# Reading a Helical Binder Against Its Target, Edit by Edit

The target is an antibiotic biosynthesis monooxygenase family protein from *Ferrovibrio*, and the binder is a 77-residue helical minibinder. Every structure and every outcome below comes from computation; nothing here was measured at the bench.

Target sequence: MTQTESPTGAAAGTATATSGILELALLDVRGKQTDAFVTALSEALPLIRRQPGCRSAELRPCMENAQRFLLLVHWNSIADHEQGFRRSDDYKRWRALLHGFYEPFPVVEHYGPSL

Starting design: DEQREEIRQFLRYLRQFERYLRRRQRQGQPLNPRQLQYVIDDIEDFMEEHLSPNSPYYRYLRRLLIRWRRILRRLQQ

Computed backbone of the complex, before any changes:
Amino acid sequence: MTQTESPTGAAAGTATATSGILELALLDVRGKQTDAFVTALSEALPLIRRQPGCRSAELRPCMENAQRFLLLVHWNSIADHEQGFRRSDDYKRWRALLHGFYEPFPVVEHYGPSL
Amino acid sequence: DEQREEIRQFLRYLRQFERYLRRRQRQGQPLNPRQLQYVIDDIEDFMEEHLSPNSPYYRYLRRLLIRWRRILRRLQQ
């Protein structure tokens, strides 16, 4: 019962700890606000990159649509994103910096390890 | 001022999420409970950090939470 760690949180909380997980979102930026959005990213990206369990965070412009950006964040686990970052003061600043730019609201998805 | 601008930006965010939900409904697509949970969490955080309980925005967001928590419960059955 206590032979292995009492909680199975290591497996669940760090599910795929060796490979991690990928958070993906496509961010569509309102009107002619892409320059302001990119400026806000200079303050926003360090907030997520410094989070426990964040391995990397990238934001890349879409080549076919100048108003669209790809957000890719590699996490040790979903819990590091959802229970860590999203509950942090850094997330509150991230939200304040970025959420006013979106049109429409982005869909966030999580992907398991590379096959 | 700064507070009022933050409230306006947050309400714009919520309006965009409502449009997403309506679009999913029109397209016959199921709602994503994880996305709804994220927005509920954001509303709770915003109310705690930025609004007094006496604010009409606080009362508005509280009513919205009641509705969206009910929807979330149905999605998780």

Two binder helices do the touching. On helix 1, Y13 and F17 lie against target F105, with Y13 also on H99 and Q16 on P104, while R12 sits close to R30, a like charge. On helix 2, R34 pairs with E82, Q35 reaches V107 and V108, and Y38 covers H81, E82, R86 and V108. Further along, V39 meets F105, D42 forms salt bridges with R86 and R95, and E49 pairs with K92. Each trial edits the best design so far, which at first is this one.

## Trial 1: R12E, R34M, D42Y, E49R

R12 sits near target R30, R34 holds a salt bridge with E82, and E49 holds one with K92. D42 bridges R86 and R95 and hydrogen-bonds to Y91. If we make all four edits, do we lose affinity?

Yes, predicted affinity falls, and by a large margin. The starting design stays the best so far. The model finds no pose it can trust, so there are no new contacts to read. A likely factor is charge: three salt-bridging residues lose their charge or reverse it, and E49R sets a positive side chain near positive K92. The four edits can't be separated here.

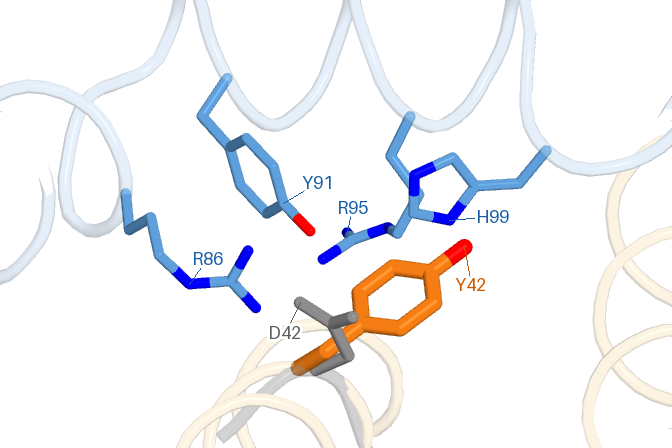
D42Y laid onto the starting design's pose, with the old side chain gray, the new one orange, and target residues R86, Y91, R95 and H99 blue. Dashes in these pictures mark polar contacts in a single prediction; the description keeps to bonds found in a majority of the models.

## Trial 2: D42S

This edit stands alone on the starting design. D42, midway along helix 2, bridges target R86 and R95 and also contacts Y91. Serine is small and polar but uncharged. Is D42S likely to strengthen binding?

No, it probably weakens it, and the predicted drop is large. The starting design is kept. Again the modelled complex doesn't settle, so the reason must be inferred: serine can't offer a negative charge to two arginines.

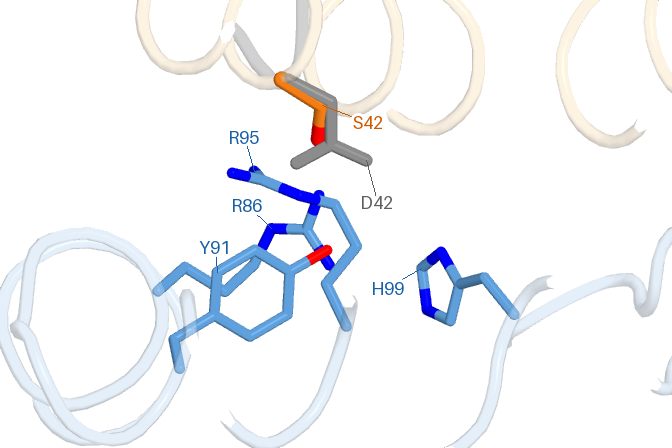
D42S laid onto the starting design's pose, with target residues R86, Y91, R95 and H99.

## Trial 3: E6Y, F10W, D42T, E49I

Still on the starting design, E6 and F10 on helix 1 have no steady contact with the target. D42 has its pairings with R86 and R95, and E49 its salt bridge with K92. Is the predicted binding of the binder to the target lower or higher after these edits?

Lower, by a wide margin, so the best design so far is unchanged. No dependable pose emerges. Both edits on helix 2 remove an acid that faced basic target residues, which probably hurts, though the two new aromatic residues on helix 1 could also play a part.

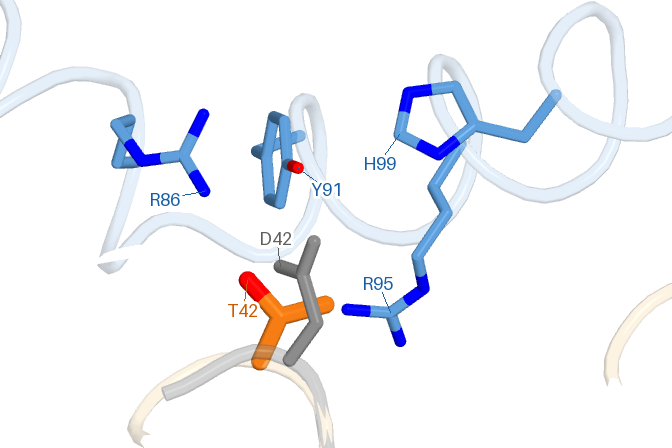
D42T laid onto the starting design's pose, with target residues R86, Y91, R95 and H99.

## Trial 4: Q9I, Q16H, F17I, Y38Q

In the starting design, Q9 makes no steady contact, Q16 lies on target P104, and F17 on F105. Y38 covers H81, E82, R86 and V108 and hydrogen-bonds to E82, while its backbone hydrogen-bonds to R86. Do these edits undermine what the best design so far already does well against the target?

Yes, the prediction is that they undermine it badly, and the starting design stays in place. The model can't place the variant with confidence. Two aromatic rings are gone, F17 and Y38, and losing their broad surfaces may be costly, but no single edit can be blamed.

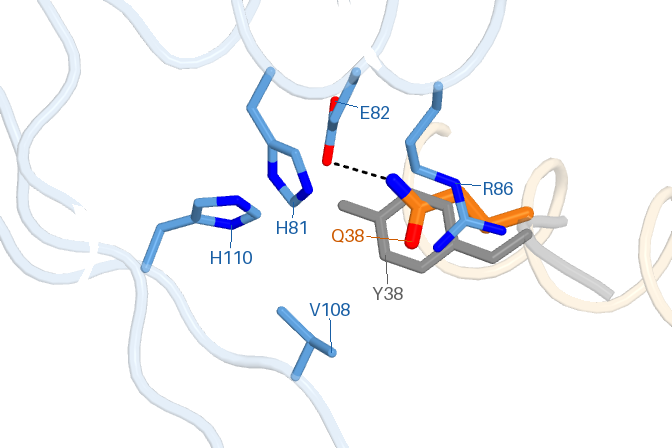
Y38Q, with target residues H81, E82, R86, V108 and H110.

## Trial 5: D42Q

Here D42 changes alone, once more on the starting design. Glutamine is longer than aspartate and can still hydrogen-bond, but it is neutral. True or false: the D42Q variant is predicted to outperform the best design so far in binding the target.

False, it is predicted to underperform, and by a lot. The starting design carries on. No reliable pose appears. Taken with D42S, this suggests that polarity alone isn't enough beside R86 and R95, and that the negative charge matters.

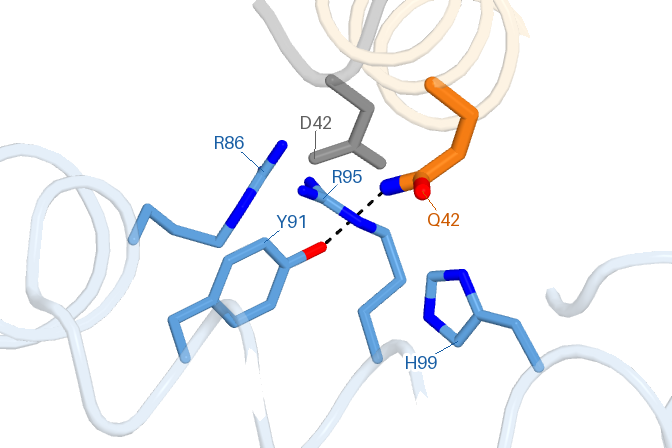
D42Q, with target residues R86, Y91, R95 and H99.

## Trial 6: R12H

R12 lies on helix 1 of the starting design, its positive charge close to that of target R30. Histidine is smaller, aromatic, and at most weakly charged near neutral pH. How does R12H alter the way the binder recognises the target?

Recognition improves in the prediction, and by a large step, so R12H is carried forward as the new best. H12 now lies against R30 and E103, and its side chain hydrogen-bonds to the backbone of Y102. Easing the repulsion with R30 is a plausible reason.

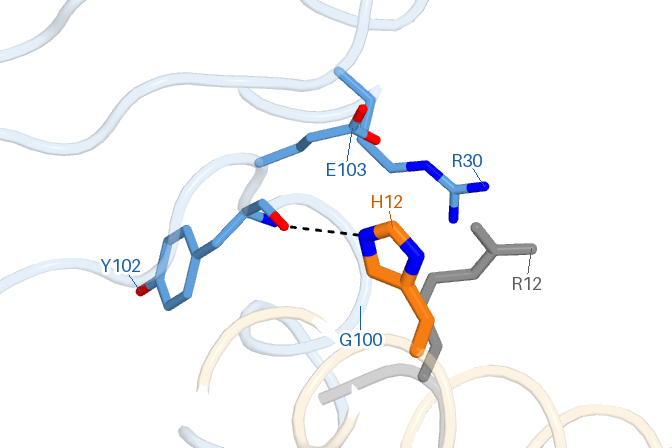
R12H, with target residues R30, G100, Y102 and E103.

## Trial 7: Q35N, E49D

In the design with H12, Q35 touches target V107 and its side chain hydrogen-bonds to the backbone of V108. E49 now pairs with R95 rather than K92. Both edits shorten a side chain and keep its character. If we make them, do we lose affinity?

No, we gain some: the pair is predicted to bind better, and both edits are carried forward. N35 keeps the hydrogen bond and now rests on F105, V107 and V108, while D49 pairs with K92. Elsewhere, H12 gains a hydrogen bond to R30 and R34 reaches I78, though Y38 loses its backbone hydrogen bond to R86. The closer fit of N35 may help, but the two edits came together.

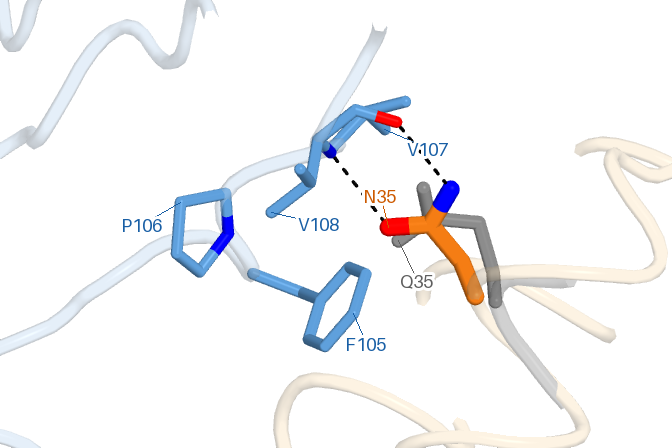
Q35N, with target residues F105, P106, V107 and V108.

## Trial 8: N35L

N35 now lies on target F105, V107 and V108 and hydrogen-bonds to the backbone of V108. Leucine is about the same size but purely greasy. Is N35L likely to strengthen binding?

No, it probably weakens it, so N35 stays. L35 still meets F105 and V108 but loses V107 and the hydrogen bond. Y20 also loses F105 and V107, and Y38 loses V108, while regaining its backbone hydrogen bond to R86. The likely reason is that leucine has no polar group to satisfy the V108 backbone.

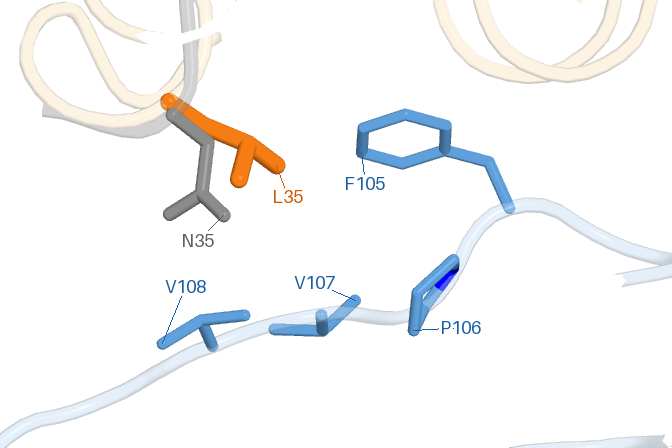
N35L, with target residues F105, P106, V107 and V108.

## Trial 9: N35Q

This edit puts glutamine back at position 35 while D49 stays. N35 has the same contacts as before: F105, V107, V108 and the hydrogen bond to the V108 backbone. Is predicted binding lower or higher after N35Q?

Lower, so asparagine remains in the best design so far. Q35 keeps the hydrogen bond but touches only V107, and R34 loses I78. New contacts from H12 to G100 and from the Y38 backbone to R86 don't make up for it. The shorter amide seems to suit this spot better, which supports N35 as a contributor to the previous gain.

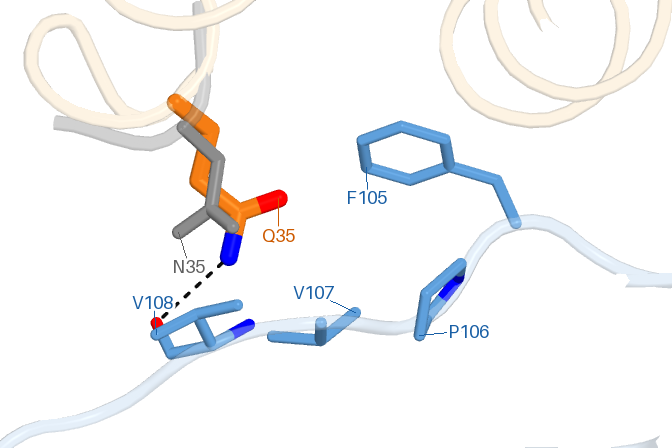
N35Q, with target residues F105, P106, V107 and V108.

## Trial 10: Q9G, R26E, I43T, F46I

Q9 on helix 1 lies against target G100, and F46 on helix 2 only grazes R95. R26 and I43 have no steady contact. Do these edits undermine what the best design so far already does well against the target?

No, they are predicted to build on it, and all four are carried forward. G9 keeps only marginal contact with H99 and G100, while I46 sits firmly on R95. Along helix 1, E2 forms a salt bridge with R93, E6 meets A96 and F10 meets R95; H12 loses its hydrogen bond to R30. Those added contacts may account for the gain, but nothing shows which edit brings them.

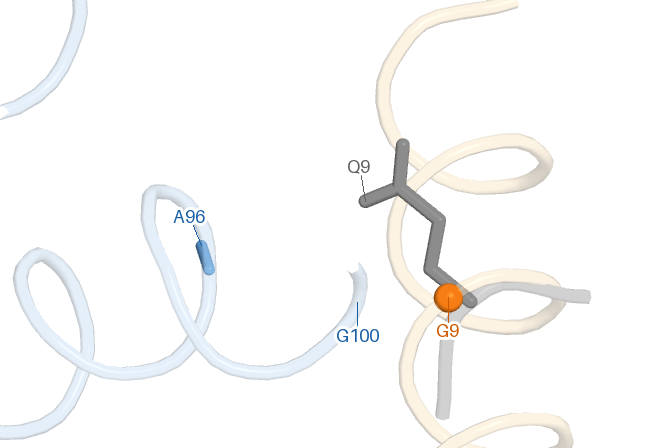
Q9G, with target residues A96 and G100.

## Trial 11: Y13G

Y13 lies at the heart of helix 1's contact, against target H99, Y102, F105 and P106. Glycine has no side chain at all. True or false: the Y13G variant is predicted to outperform the best design so far.

False, it is predicted to underperform by a large margin, and Y13 is kept. G13 has only a faint touch on F105. F10 and L14 move onto F105, but F10 leaves R95, Q16 leaves F105, and H12 loses its hydrogen bond to the Y102 backbone. Losing a large aromatic surface is the probable cause; glycine may also loosen the helix.

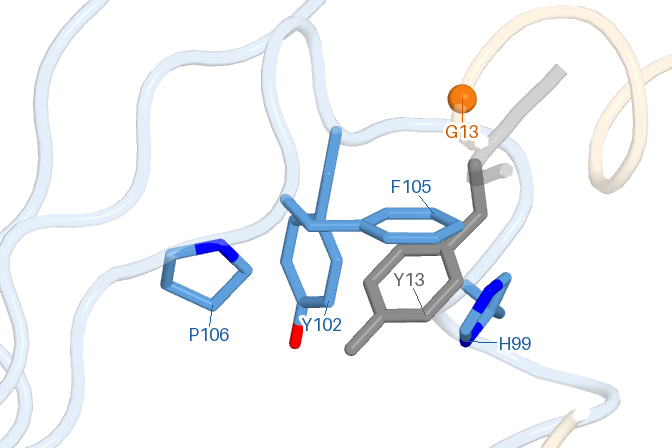
Y13G, with target residues H99, Y102, F105 and P106.

## Trial 12: Q16I, F17V, Y20V, R34Y

Q16 meets target E103, P104 and F105; F17 meets F105; Y20 meets F105 and V107. R34 touches I78 and pairs with E82. How do these edits alter the way the binder recognises the target?

Recognition worsens greatly in the prediction, and none of the edits is kept. I16 loses F105, V20 loses V107, and Y34 loses all steady contact, including the salt bridge. V17 still reaches F105. E6 gains a salt bridge with R93, but that isn't enough. Less aromatic surface and a lost charge pair probably both contribute, in unknown shares.

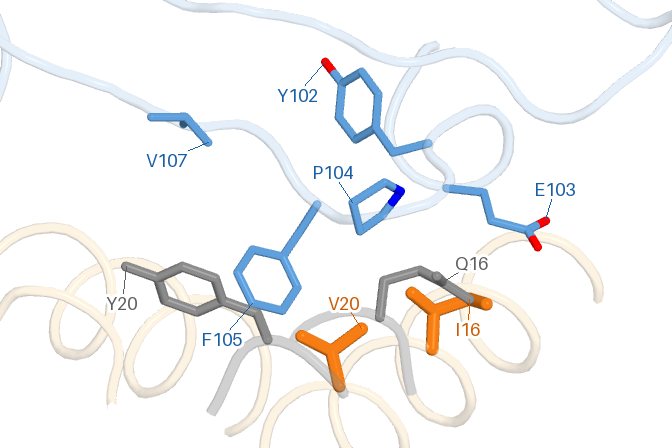
Q16I and Y20V, with target residues Y102, E103, P104, F105 and V107.

## Trial 13: D45M

D45 on helix 2 forms a salt bridge with target R95, which D42 also engages. Methionine is uncharged and flexible. If we make D45M, do we lose affinity?

No, predicted affinity is kept, at about the same level, and D45 stays in the best design so far. M45 trades the salt bridge for contact with Y91, and H12 regains a hydrogen bond to R30. With D42 still pairing with R95, the second acid may be partly redundant.

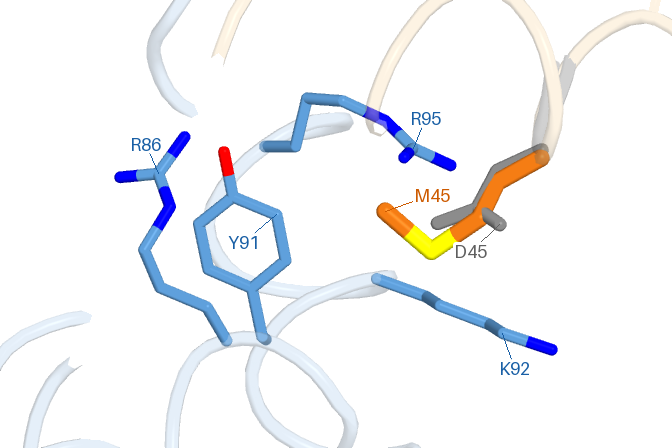
D45M, with target residues R86, Y91, K92 and R95.

## Trial 14: H12Q, D42W

H12 touches target R30 and E103 and hydrogen-bonds to the Y102 backbone. D42 bridges R86 and R95. Are these two edits likely to strengthen binding?

No, they probably weaken it severely, and both old residues stay. The model offers no pose worth reading. Tryptophan brings bulk but no negative charge for the arginines, a probable cause, though H12Q may add to the harm.

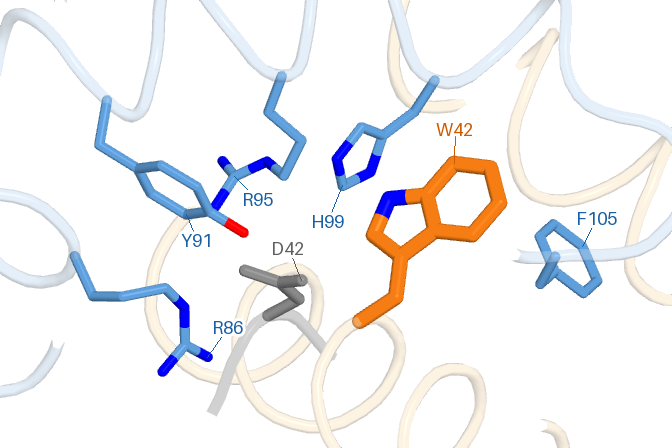
D42W, with target residues R86, Y91, R95, H99 and F105.

## Trial 15: N35G, D42N

N35 holds target F105, V107 and V108, and D42 again bridges R86 and R95. Asparagine is nearly aspartate's shape without the charge. Is predicted binding lower or higher after these edits?

Lower, by a large margin, so the best design so far stands. The predicted pose is too uncertain to interpret. The missing charge at 42 fits the earlier trials there, but N35G also removes a useful side chain, so the blame is shared.

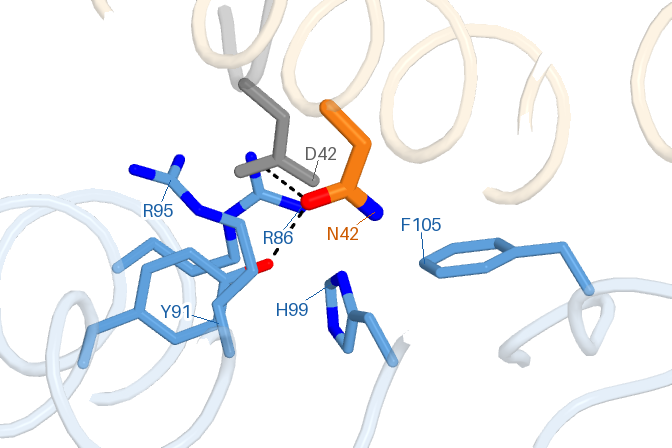
D42N, with target residues R86, Y91, R95, H99 and F105.

## Trial 16: E2Y, Q16L, R19K, Y38F

E2 pairs with target R93, Q16 meets E103, P104 and F105, and R19 just grazes E103. Y38 covers H81, E82, R86 and V108 and hydrogen-bonds to E82. Do these edits undermine what the best design so far does well?

Yes, they are predicted to undermine it, though less drastically than some earlier sets, and none is carried forward. Y2 and K19 have no steady contact. L16 adds Y102, and F38 adds H110 but loses the hydrogen bond to E82. Two polar links are gone, which may outweigh the extra greasy contact.

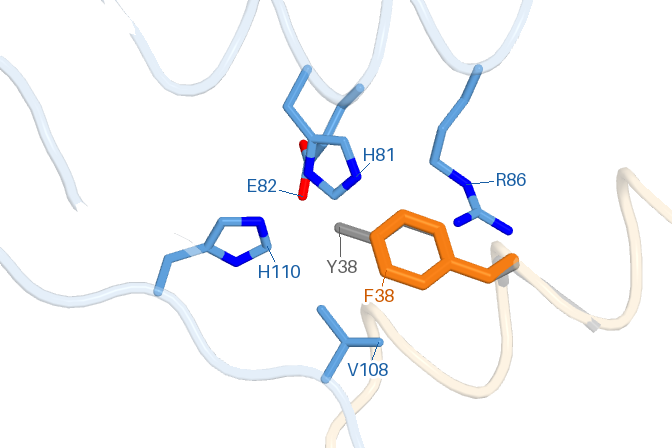
Y38F, with target residues H81, E82, R86, V108 and H110.

## Trial 17: V39K, D45G

V39 rests on target F105, and D45 pairs with R95. True or false: the variant with both edits is predicted to outperform the best design so far.

False, it is predicted to fall far short, and V39 and D45 remain. K39 still touches F105, while G45 only grazes R95. E2 loses R93, and H12 loses both R30 and the Y102 backbone. Since D45M cost little, the charged lysine beside F105 is a suspect, but glycine could do its own damage.

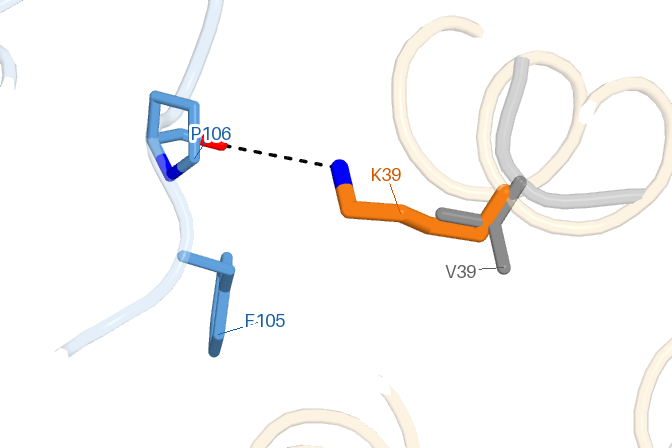
V39K, with target residues F105 and P106.

## Trial 18: I46E

I46 on helix 2 lies against target R95, which already pairs with D42 and D45. How does I46E alter the way the binder recognises the target?

Recognition worsens in the prediction, so I46 stays. E46 does form a salt bridge with R95, but R34 loses I78. Perhaps a third acid adds little where two already serve; the contacts alone don't fully explain the drop.

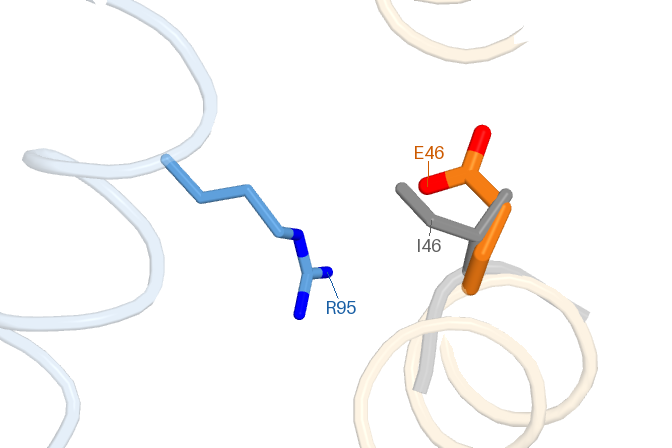
I46E, with the target residue R95.

## The design that comes out ahead

The best design overall is the one reached in trial 10, carrying R12H, Q35N, E49D, Q9G, R26E, I43T and F46I. It is predicted to bind far better than the starting design.

Final design: DEQREEIRGFLHYLRQFERYLRRRQEQGQPLNPRNLQYVIDDTEDIMEDHLSPNSPYYRYLRRLLIRWRRILRRLQQ

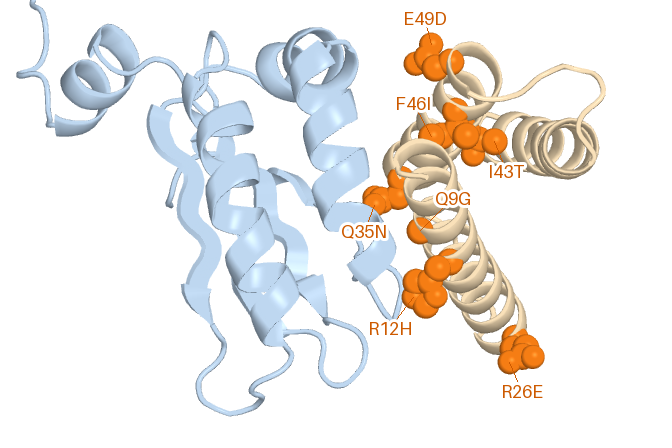
The whole final complex, target pale blue and binder pale orange, with the side chains that differ from the start as orange spheres.

## What this target wants from a binder

The predictions most clearly favor an acid at position 42, facing target R86 and R95. Serine and glutamine each fail there alone, and every other replacement fails in company. Only aspartate has done the job; glutamate is untested. Nearby, position 45 tolerates methionine, and position 46 does better with isoleucine than with another acid.

Around F105, the predictions favor aromatic surface. Y13 matters on its own evidence; F17 and Y20 look useful, but were changed only in groups. V39 also rests there, and lysine in its place is doubtful. Y38 seems to want both its ring and its hydrogen bond to E82, again on grouped evidence.

Position 35 favors a short amide that reaches the V108 backbone: asparagine beats both leucine and glutamine. Position 12, near R30, favors histidine over arginine. R34 opposite E82, and an acid at 49 opposite K92, make sense by charge but were never tested alone.

What to avoid, then, is neutralizing position 42, stripping the ring from position 13, placing positive charge against R30, and assuming that one more salt bridge or greasy contact must help.